# Designing a minibinder against an SGNH hydrolase-type esterase

A methionine sits on a strand of the target, an SGNH hydrolase-type esterase domain-containing protein from Rhodospirillales. The site around it also takes in neighboring loops and arginine-bearing helices. Every structure and outcome here is computed, and no affinity has been measured.

Target sequence: MKRVCFVGASTVEGQGDENSLGWPGRLAALERQTGRAFIPYNLGVRGQTLREIRARAKAECAARIQDPKSDLIVLGTGMNDLARIGTGAFRTPQRRTLADFTQLVEELAALAPLIVVGPFPVFEPKMPFHSAVSGMNFDFKNQDIEEAAENYAKICAARQMPYLNLFQPLSSDPDYMAGLQANDGLHSNGAGYQAIAGKLHVWHPWRTSAR

Starting binder, 94 residues: MAKLKFKNVDELEDYFDELVADWEANKGMDDLDALDEMAEEFYIVLMNASARLKRSGISKEDRKRLEKIDKIGNKSHDKVFDRIDEVEEEQRRR

Modelled complex:
């Protein structure tokens, strides 16, 4: 049975999903119902930048991959690097974000087949996001996310890595957007995560990944 | 790493001043883990300063203190990442 490692931060982890599945768990359920069962490993960690993900992702995937020809890694890009500090600066300078993304893609692709899912839009009227744990505000702008999604697409294309840009499709998806609005504007709900899973379910590179 | 919470501007400023002094003393370090920790500490200080700048009723004196933290802190934060870039480049060449 194929193993799939889902690497990322809170949107991979499934923060906001009332059933605690996220889109990786919901995708696993969809594939089981259609005869494509796989073993999911959700490796999302809330709040992490790409550099923090990079520090753990290789070891975590290596512990779970058993057949590097047929097992799969799915990188769901976290958004935390793109948070604005105060009035303008990014949490991580953009040159550093792109370098970390590039190195993460290269390191993971060396372990097993890799496909990449780009960052998701936010509901800007609810930005900034308020962290109850830290008490701090994280301000995301859809213009920044869309630009990052395009830059990640270019990096993946240069390396012949399949990349799914969900920014525009999710921006107009009523279930995803309603879920953001019902929650904190950054993390959707179960219906929103189900919509994300449905878009991956029909995506050609996901459909043709090795079994 | 311990979570950083500050009761008031005095505590935030004291911590920031120590963080800047520590960075200035260690600009040439090669320890990537320590550099990553510093980058995170600057981020946390800057987010705290930003949150306090948005509060109603902030005094003119405190606003100036927080704006100074924001200005110097953003420069220092970027310089820490410049050093991370340098260390990683040196390691690739070896």
């Amino acid at each position: 049975m194929k193993r799939v490692c889902f690497v990322g931060a809170s949107t991979v982890e499934g923060q906001g999903d009332e059933n605690s599945l996220g889109w990786p768990g919901r995708l696993a359920a969809l594939e089981r119902q259609t005869g494509r069962a796989f073993i999911p490993y959700n490796l999302g960690v809330r709040g992490q930048t790409l550099r923090e993900i990079r520090a753990r992702a290789k070891a975590e995937c290596a512990a779970r991959i058993q057949d590097p020809k047929s097992d799969l890694i799915v990188l769901g890009t976290g958004m935390n690097d793109l948070a604005r500090i105060g009035t303008g600066a990014f949490r991580t300078p953009q040159r550093r974000t792109l370098a970390d993304f590039t190195q993460l893609v290269e390191e993971l692709a060396a372990l097993a087949p890799l496909i990449v899912v780009g960052p998701f839009p936010v509901f800007e009227p609810k930005m900034p996001f308020h962290s109850a744990v830290s008490g701090m505000n994280f301000d995301f702008k859809n213009q920044d996310i869309e630009e990052a999604a395009e830059n990640y697409a270019k990096i993946c294309a240069a390396r012949q890595m399949p990349y799914l840009n969900l920014f525009q499709p999710l921006s107009s998806d009523p279930d995803y957007m309603a879920g953001l609005q019902a929650n904190d504007g950054l993390h959707s709900n179960g219906a929103g995560y189900q919509a994300i899973a449905g878009k991956l379910h029909v995506w050609h590179p996901w459909r043709t990944s090795a079994r | 790493m311990a979570k950083l919470k500050f009761k008031n501007v005095d505590e935030l400023e004291d911590y920031f001043d120590e963080l800047v002094a520590d960075w200035e003393a260690n600009k040439g370090m090669d320890d990537l883990d320590a550099l990553d920790e510093m980058a995170e500490e600057f981020y946390i200080v800057l987010m705290n300063a930003s949150a306090r700048l948005k509060r109603s009723g902030i005094s003119k004196e405190d606003r100036k203190r927080l704006e100074k933290i924001d200005k110097i802190g953003n420069k220092s934060h970027d310089k820490v990442f410049d050093r991370i870039d340098e260390v990683e480049e040196e390691q690739r060449r070896r």

The binder presents mainly its second and third helices to the target. Each step applies mutations to the incumbent, the best design so far, and is judged against it.

## 1. K5E/D78E

The K5E/D78E change is predicted to be neutral for binding, and the starting design stays. Binder position 5, in a loop, makes no lasting target contact with either charge. On helix 3, E78 keeps the salt bridge that D78 makes with target R95, so the longer acid appears to do the same job.

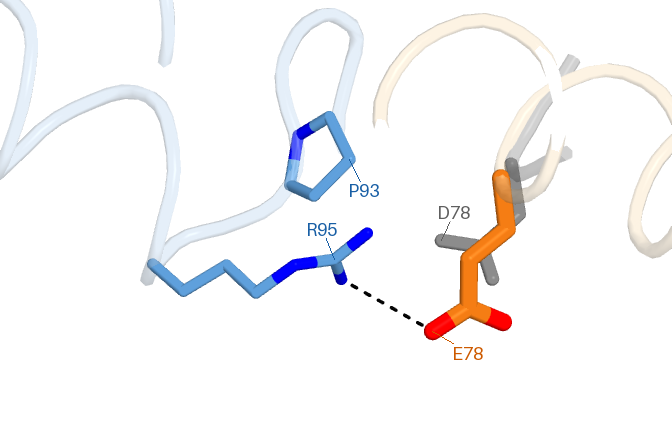
D78E is shown near target P93 and R95, with the old side chain gray, the new one orange and target residues blue. Here and below, any dashes link polar atoms that lie close in one sampled model; the discussion ignores those that don't recur across predictions.

## 2. L46F/E88L

Next comes L46F/E88L, and the predicted call is reduced binding. In the incumbent, helix 2's L46 rests against target I85, while helix 3's E88 forms salt bridges with target R51, R54 and R96. The variant cannot be placed reliably. Lost charge pairing is a plausible cause, but so is the bulkier phenylalanine. Both mutations are dropped.

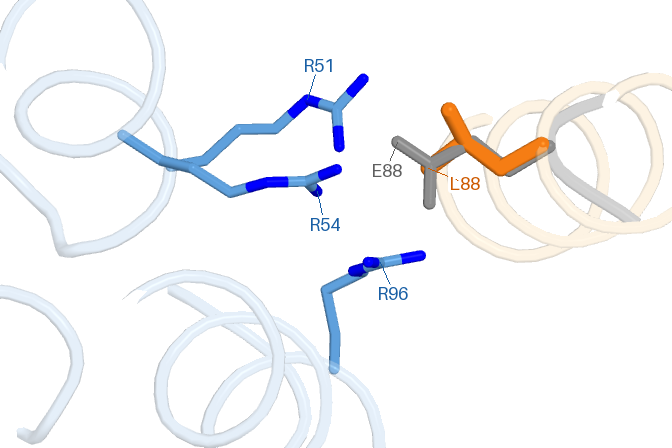
E88L is shown near target R51, R54 and R96, with the variant laid onto the earlier design's pose.

## 3. D85Y

Predicted affinity after D85Y is reduced, so the aspartate stays. Binder D85, on helix 3, pairs with target R95 and R96, and with tyrosine there the model finds no trustworthy arrangement. A large neutral ring seems a poor substitute for a carboxylate beside these arginines.

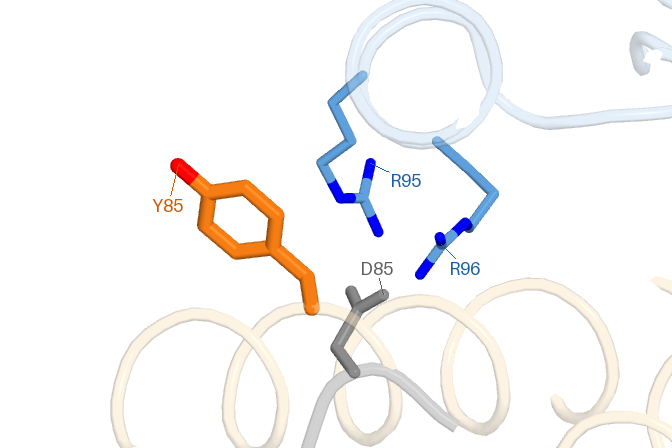
D85Y is shown with target R95 and R96.

## 4. Y43F

In the model, Y43F renders the binder about as sticky as before, and it is not adopted. Y43, on helix 2, lies against target I85, R91 and M136. Phenylalanine keeps I85 and R91 and exchanges M136 for F138. The hydroxyl therefore looks dispensable in this background.

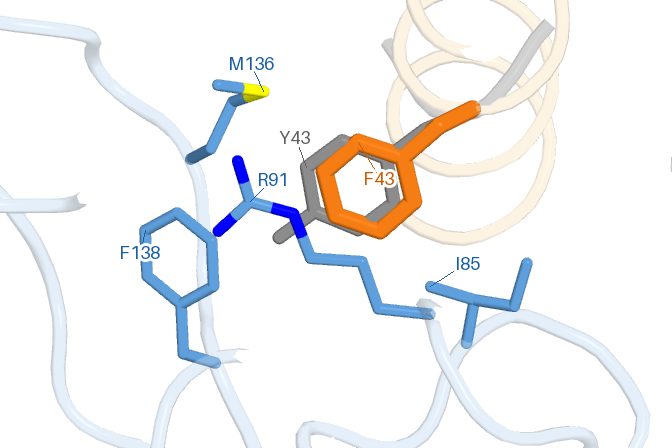
Y43F is shown among target I85, R91, M136 and F138.

## 5. M47V

M47V, compared with the incumbent, is predicted to enhance affinity and is carried forward. On helix 2, methionine touches target M136 and N137, whereas valine touches only N137. Binder I84 also gains contact with target R96. A compact side chain may let the helices settle better, although the contacts alone do not establish this.

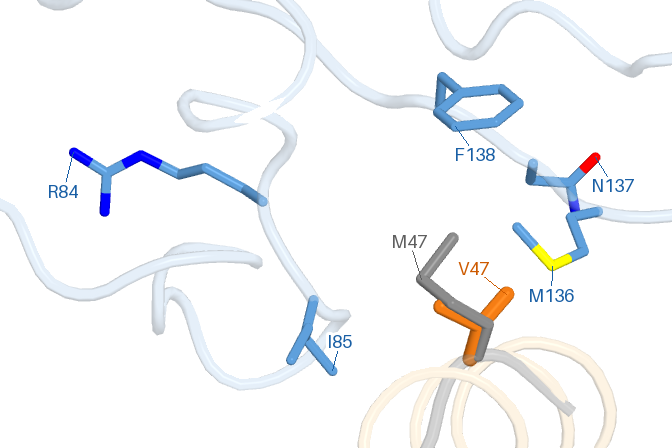
M47V is shown with target R84, I85, M136, N137 and F138.

## 6. E88I

With E88I included, the binder is expected to underperform the incumbent by a wide margin. E88 pairs with target R51, R54 and R96, although it also sits near the like charge of target D100. Isoleucine leaves the binding arrangement uncertain and is rejected. This single mutation suggests that the arginines need an acidic partner here.

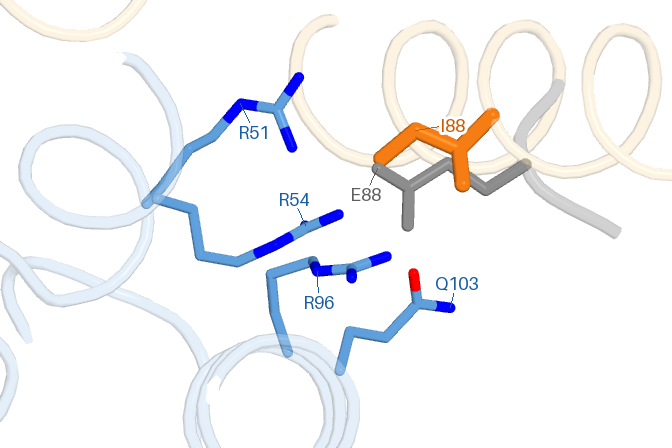
E88I is shown with target R51, R54, R96 and Q103.

## 7. A51M

The A51M change is predicted to help binding greatly, and the variant becomes the incumbent. Binder A51, on helix 2, only grazes target N137, whereas methionine reaches both M136 and N137. Binder Y43 gains target F138 and binder V47 gains M136, while binder H77 loses its packing with target R91. The long, flexible, nonpolar side chain probably fills space that alanine leaves empty.

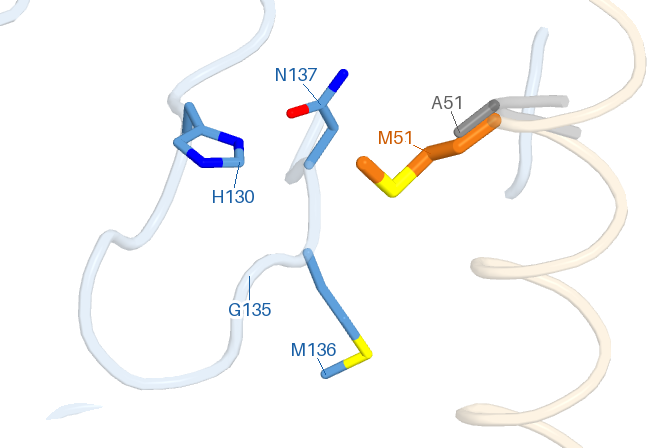
A51M is shown beside target H130, G135, M136 and N137.

## 8. L32Y/F81Y/D85E

For L32Y/F81Y/D85E, the predicted call is much weaker binding. In the incumbent, helix 2's L32 brushes target R51, helix 3's F81 lies against target T92, P93 and R96, and D85 pairs with target R95 and R96. Each mutation adds size, and the variant has no dependable placement. Crowding is possible, but no single mutation can be blamed, and none is kept.

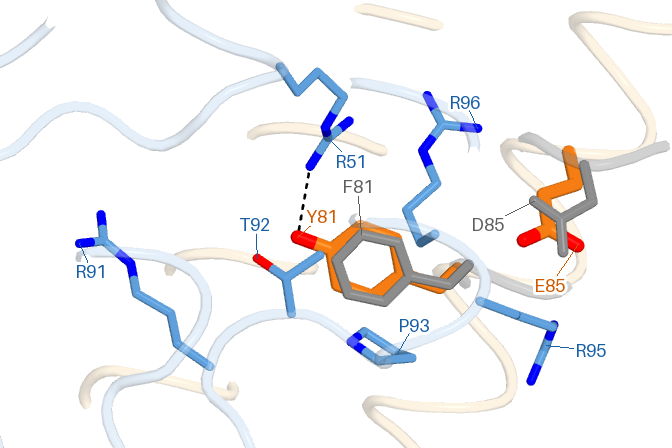
F81Y and D85E are shown with target R51, R91, T92, P93, R95 and R96.

## 9. S50V/F81D

Predicted affinity after S50V/F81D is sharply reduced, and the pair is discarded. The binder adopts a different pose. Position 50, on helix 2, moves from light contact with target I85 and G86 to lie against G135 and M136. Position 81 leaves target T92, P93 and R96 for A89. Losing the aromatic ring may remove an anchor, though valine could also drive the shift.

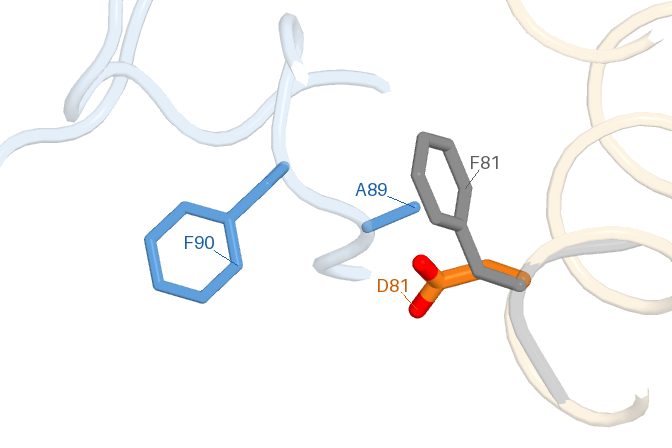
F81D is shown near target A89 and F90, with the old binder laid onto the new pose.

## 10. D78E/E88D

D78E/E88D renders the modelled binder stickier, and both mutations are carried forward. Position 78 still pairs with target R95. The shorter D88 gives up target R51 and R54 but keeps the R96 salt bridge and a hydrogen bond to Q103, and it no longer crowds target D100. Binder R92 also comes against Q103. Relief of repulsion may outweigh the lost bridges, but neither mutation is tested alone.

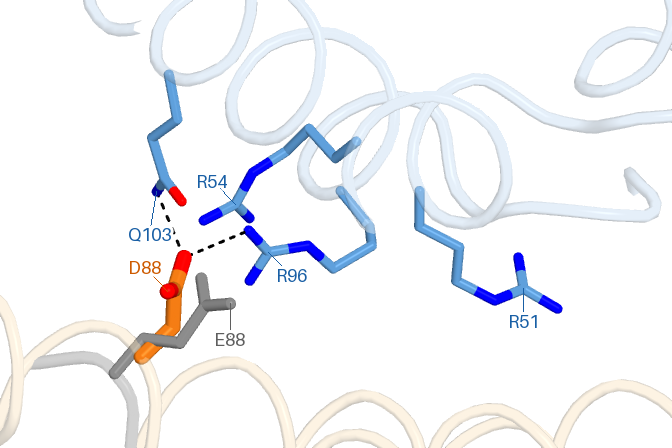
E88D is shown with target R51, R54, R96 and Q103.

## 11. Y43T

Y43T is predicted to reduce affinity severely relative to the incumbent, so tyrosine stays. Y43 spans target I85, R91, M136 and F138, while threonine reaches only I85 and M136. Binder M51 loses target M136 and N137, and binder H77 loses its hydrogen bond to the R91 backbone. Contacts gained elsewhere do not compensate, which suggests that the ring helps seat its neighbors.

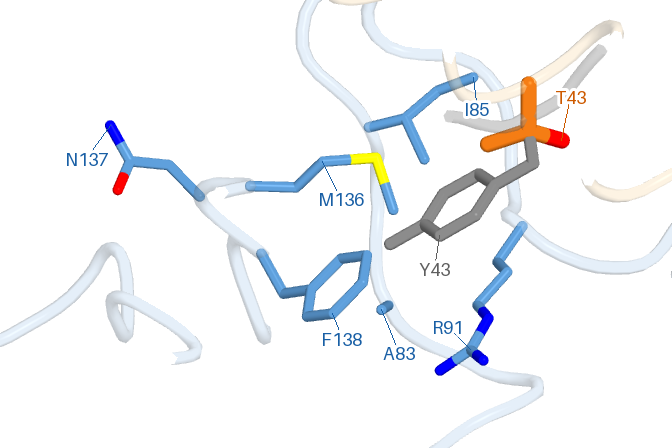
Y43T is shown with target A83, I85, R91, M136, N137 and F138.

## 12. D36Y/R65K/F81Y

Carrying D36Y/R65K/F81Y, the binder is expected to outbind the incumbent, and it takes over. On helix 2, Y36 gives up aspartate's salt bridge to target R51, but lies against R51 and R96 and hydrogen bonds to target D100. Binder D33 now pairs with R51. Y81 keeps target T92, P93 and R96 while losing F81's contact with R51. Position 65, on helix 3, has no steady contact before or after.

Tyrosine suits such a site because its ring can lie against arginine while its hydroxyl meets an acid. Still, the credit belongs to the whole set.

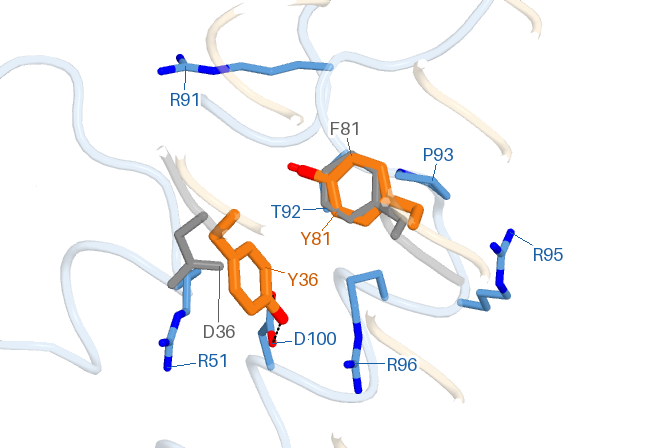
F81Y and D36Y are shown with target R51, R91, T92, P93, R95, R96 and D100.

## 13. V47F

The V47F change is predicted to hurt binding badly and is not kept. Valine sits against target M136, whereas phenylalanine reaches P128, N137, F138 and D139. Across the interface, binder Y36 loses target R96 and D100, and binder K5 loses target S134. The ring probably displaces the binder, consistent with valine also beating the larger methionine.

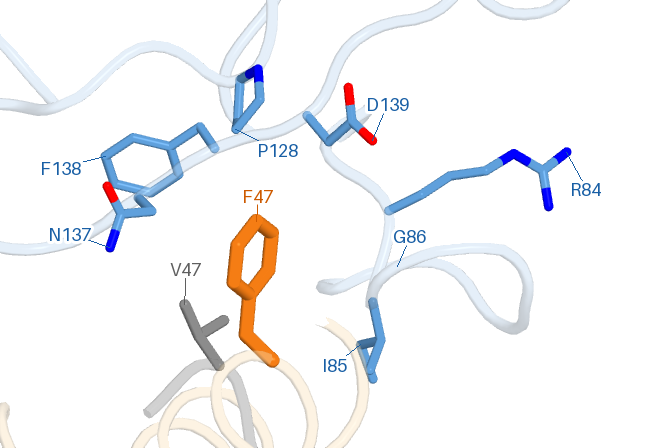
V47F is shown with target R84, I85, G86, P128, N137, F138 and D139.

## 14. Y36R/E40R/Y81L

For Y36R/E40R/Y81L, the predicted call is a steep loss of binding, and the incumbent stands. The mutations remove the rings that lie against target R96, along with Y36's hydrogen bond to D100. On helix 2, E40 sits near the like-charged target E52 but also pairs with target R91. No credible pose emerges. Added positive charge near target arginines and lost aromatic packing could both contribute.

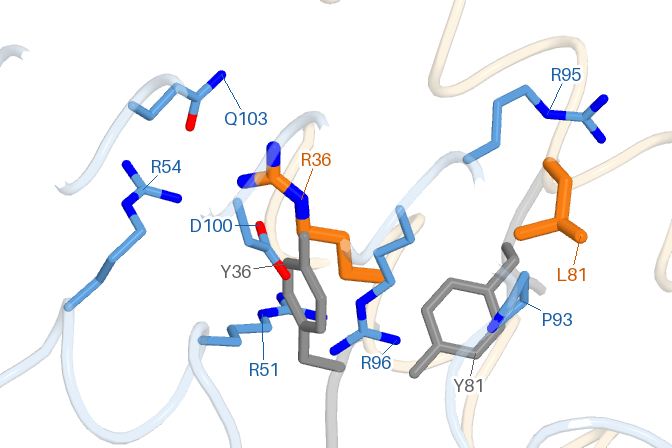
Y81L and Y36R are shown with target R51, R54, P93, R95, R96, D100 and Q103.

## 15. Y81H/D88F

Predicted affinity after Y81H/D88F is greatly reduced, and neither mutation is retained. H81 keeps target P93 but loses T92 and R96. F88 still touches R96, but cannot supply aspartate's salt bridge or its hydrogen bond to target Q103. Either loss could matter.

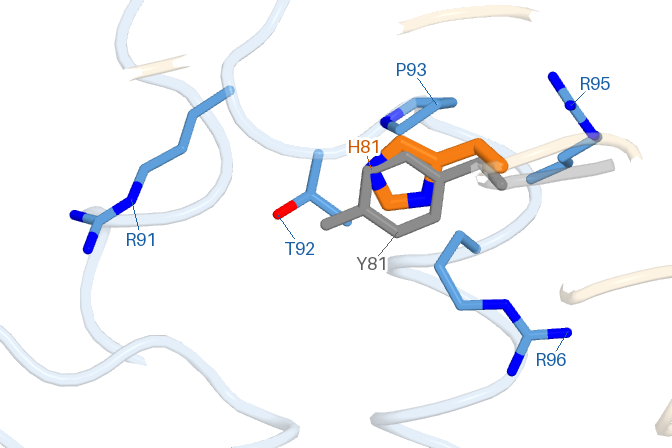
Y81H is shown with target R91, T92, P93, R95 and R96.

## 16. K5L/Y43F/D88E

K5L/Y43F/D88E renders the modelled binder far less sticky and is set aside. L5 only skims target S134, where lysine makes firmer contact, and F43 loses target M136. E88 trades the R96 salt bridge and Q103 hydrogen bond for a bridge to target R54, and again approaches D100. Y43F is neutral in step 4, but that background differs, so it cannot be cleared here.

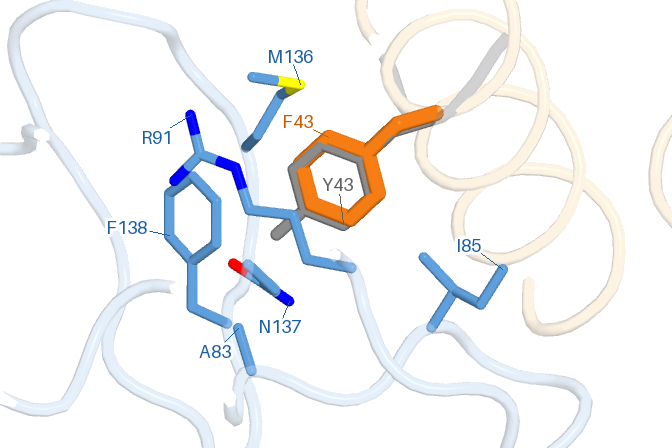
Y43F is shown with target A83, I85, R91, M136, N137 and F138.

## 17. Y43V

Y43V, set against the incumbent, is predicted to reduce affinity heavily and is rejected. Valine keeps target I85, R91 and M136 but misses F138. Binder M51 loses target M136, Y81 loses target T92 and K5 loses target S134, despite new contacts around target I85, G86 and T87. As with threonine, a short branched side chain seems unable to replace the ring.

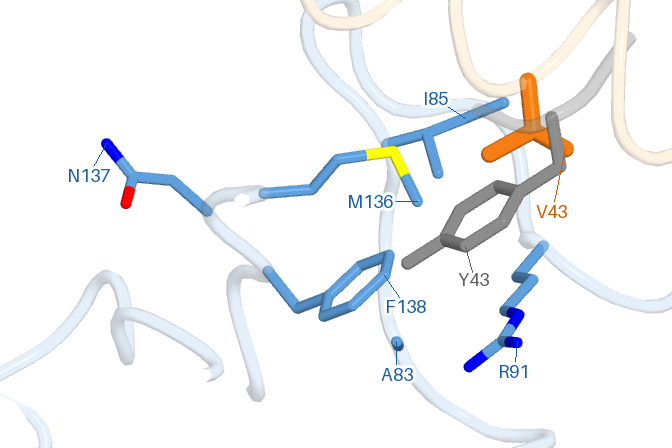
Y43V is shown with target A83, I85, R91, M136, N137 and F138.

## 18. L32I/Y43L/M51Q

With L32I/Y43L/M51Q, the binder is expected to fall far behind the incumbent, which stays. I32 loses leucine's faint contact with target R51, L43 keeps only target I85 and R91, and Q51 has no steady partner. Binder V47 shifts from target M136 to I85, and H77 loses its backbone hydrogen bond. The stripped packing around M136 is a likely cause, though the mutations cannot be separated.

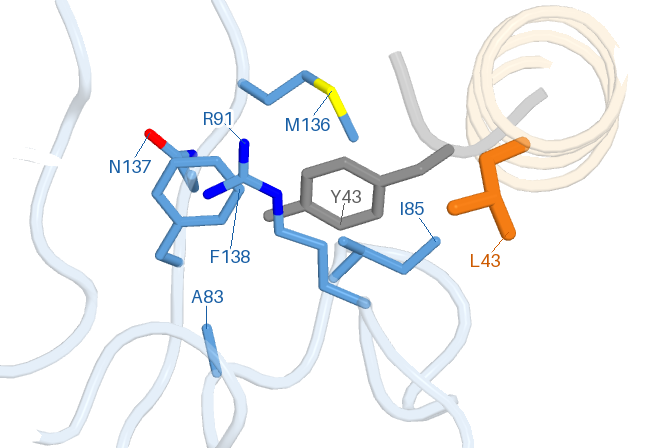
Y43L is shown with target A83, I85, R91, M136, N137 and F138.

## The resulting design

The best design comes from step 12 and carries D36Y/M47V/A51M/R65K/D78E/F81Y/E88D. Its modelled interface is confident, and it is predicted to bind far better than the start.

Final binder: MAKLKFKNVDELEDYFDELVADWEANKGMDDLDALYEMAEEFYIVLVNASMRLKRSGISKEDRKKLEKIDKIGNKSHEKVYDRIDEVDEEQRRR

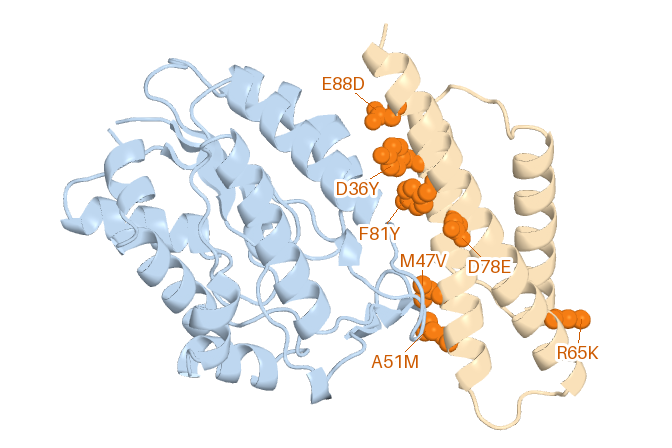
The final complex is shown with the target pale blue, the binder pale orange and side chains that differ from the start as orange spheres.

## What this target wants

Around target I85, M136 and F138, the predictions favor fitted nonpolar packing from helix 2. That means an aromatic ring at binder position 43, a compact valine at 47 and a long methionine at 51, supported by I44 and L46.

Along the target's arginines, they favor acids: binder D33 for R51, E40 for R91, D82 and D85 for R95, and D85 and D88 for R96. D88 also reaches Q103 without crowding D100. Tyrosine at binder position 36 meets target R51, R96 and D100, and an aromatic ring at 81 covers T92, P93 and R96. The evidence for 36, 81 and the shorter acid at 88 comes only from combined mutations.

The predictions argue against small side chains at binder position 43, a bulky ring at 47, and hydrophobic replacements for the acids at 85 and 88. More tentatively, they also disfavor removing the six-membered ring at 81 or adding positive charge at 36 and 40.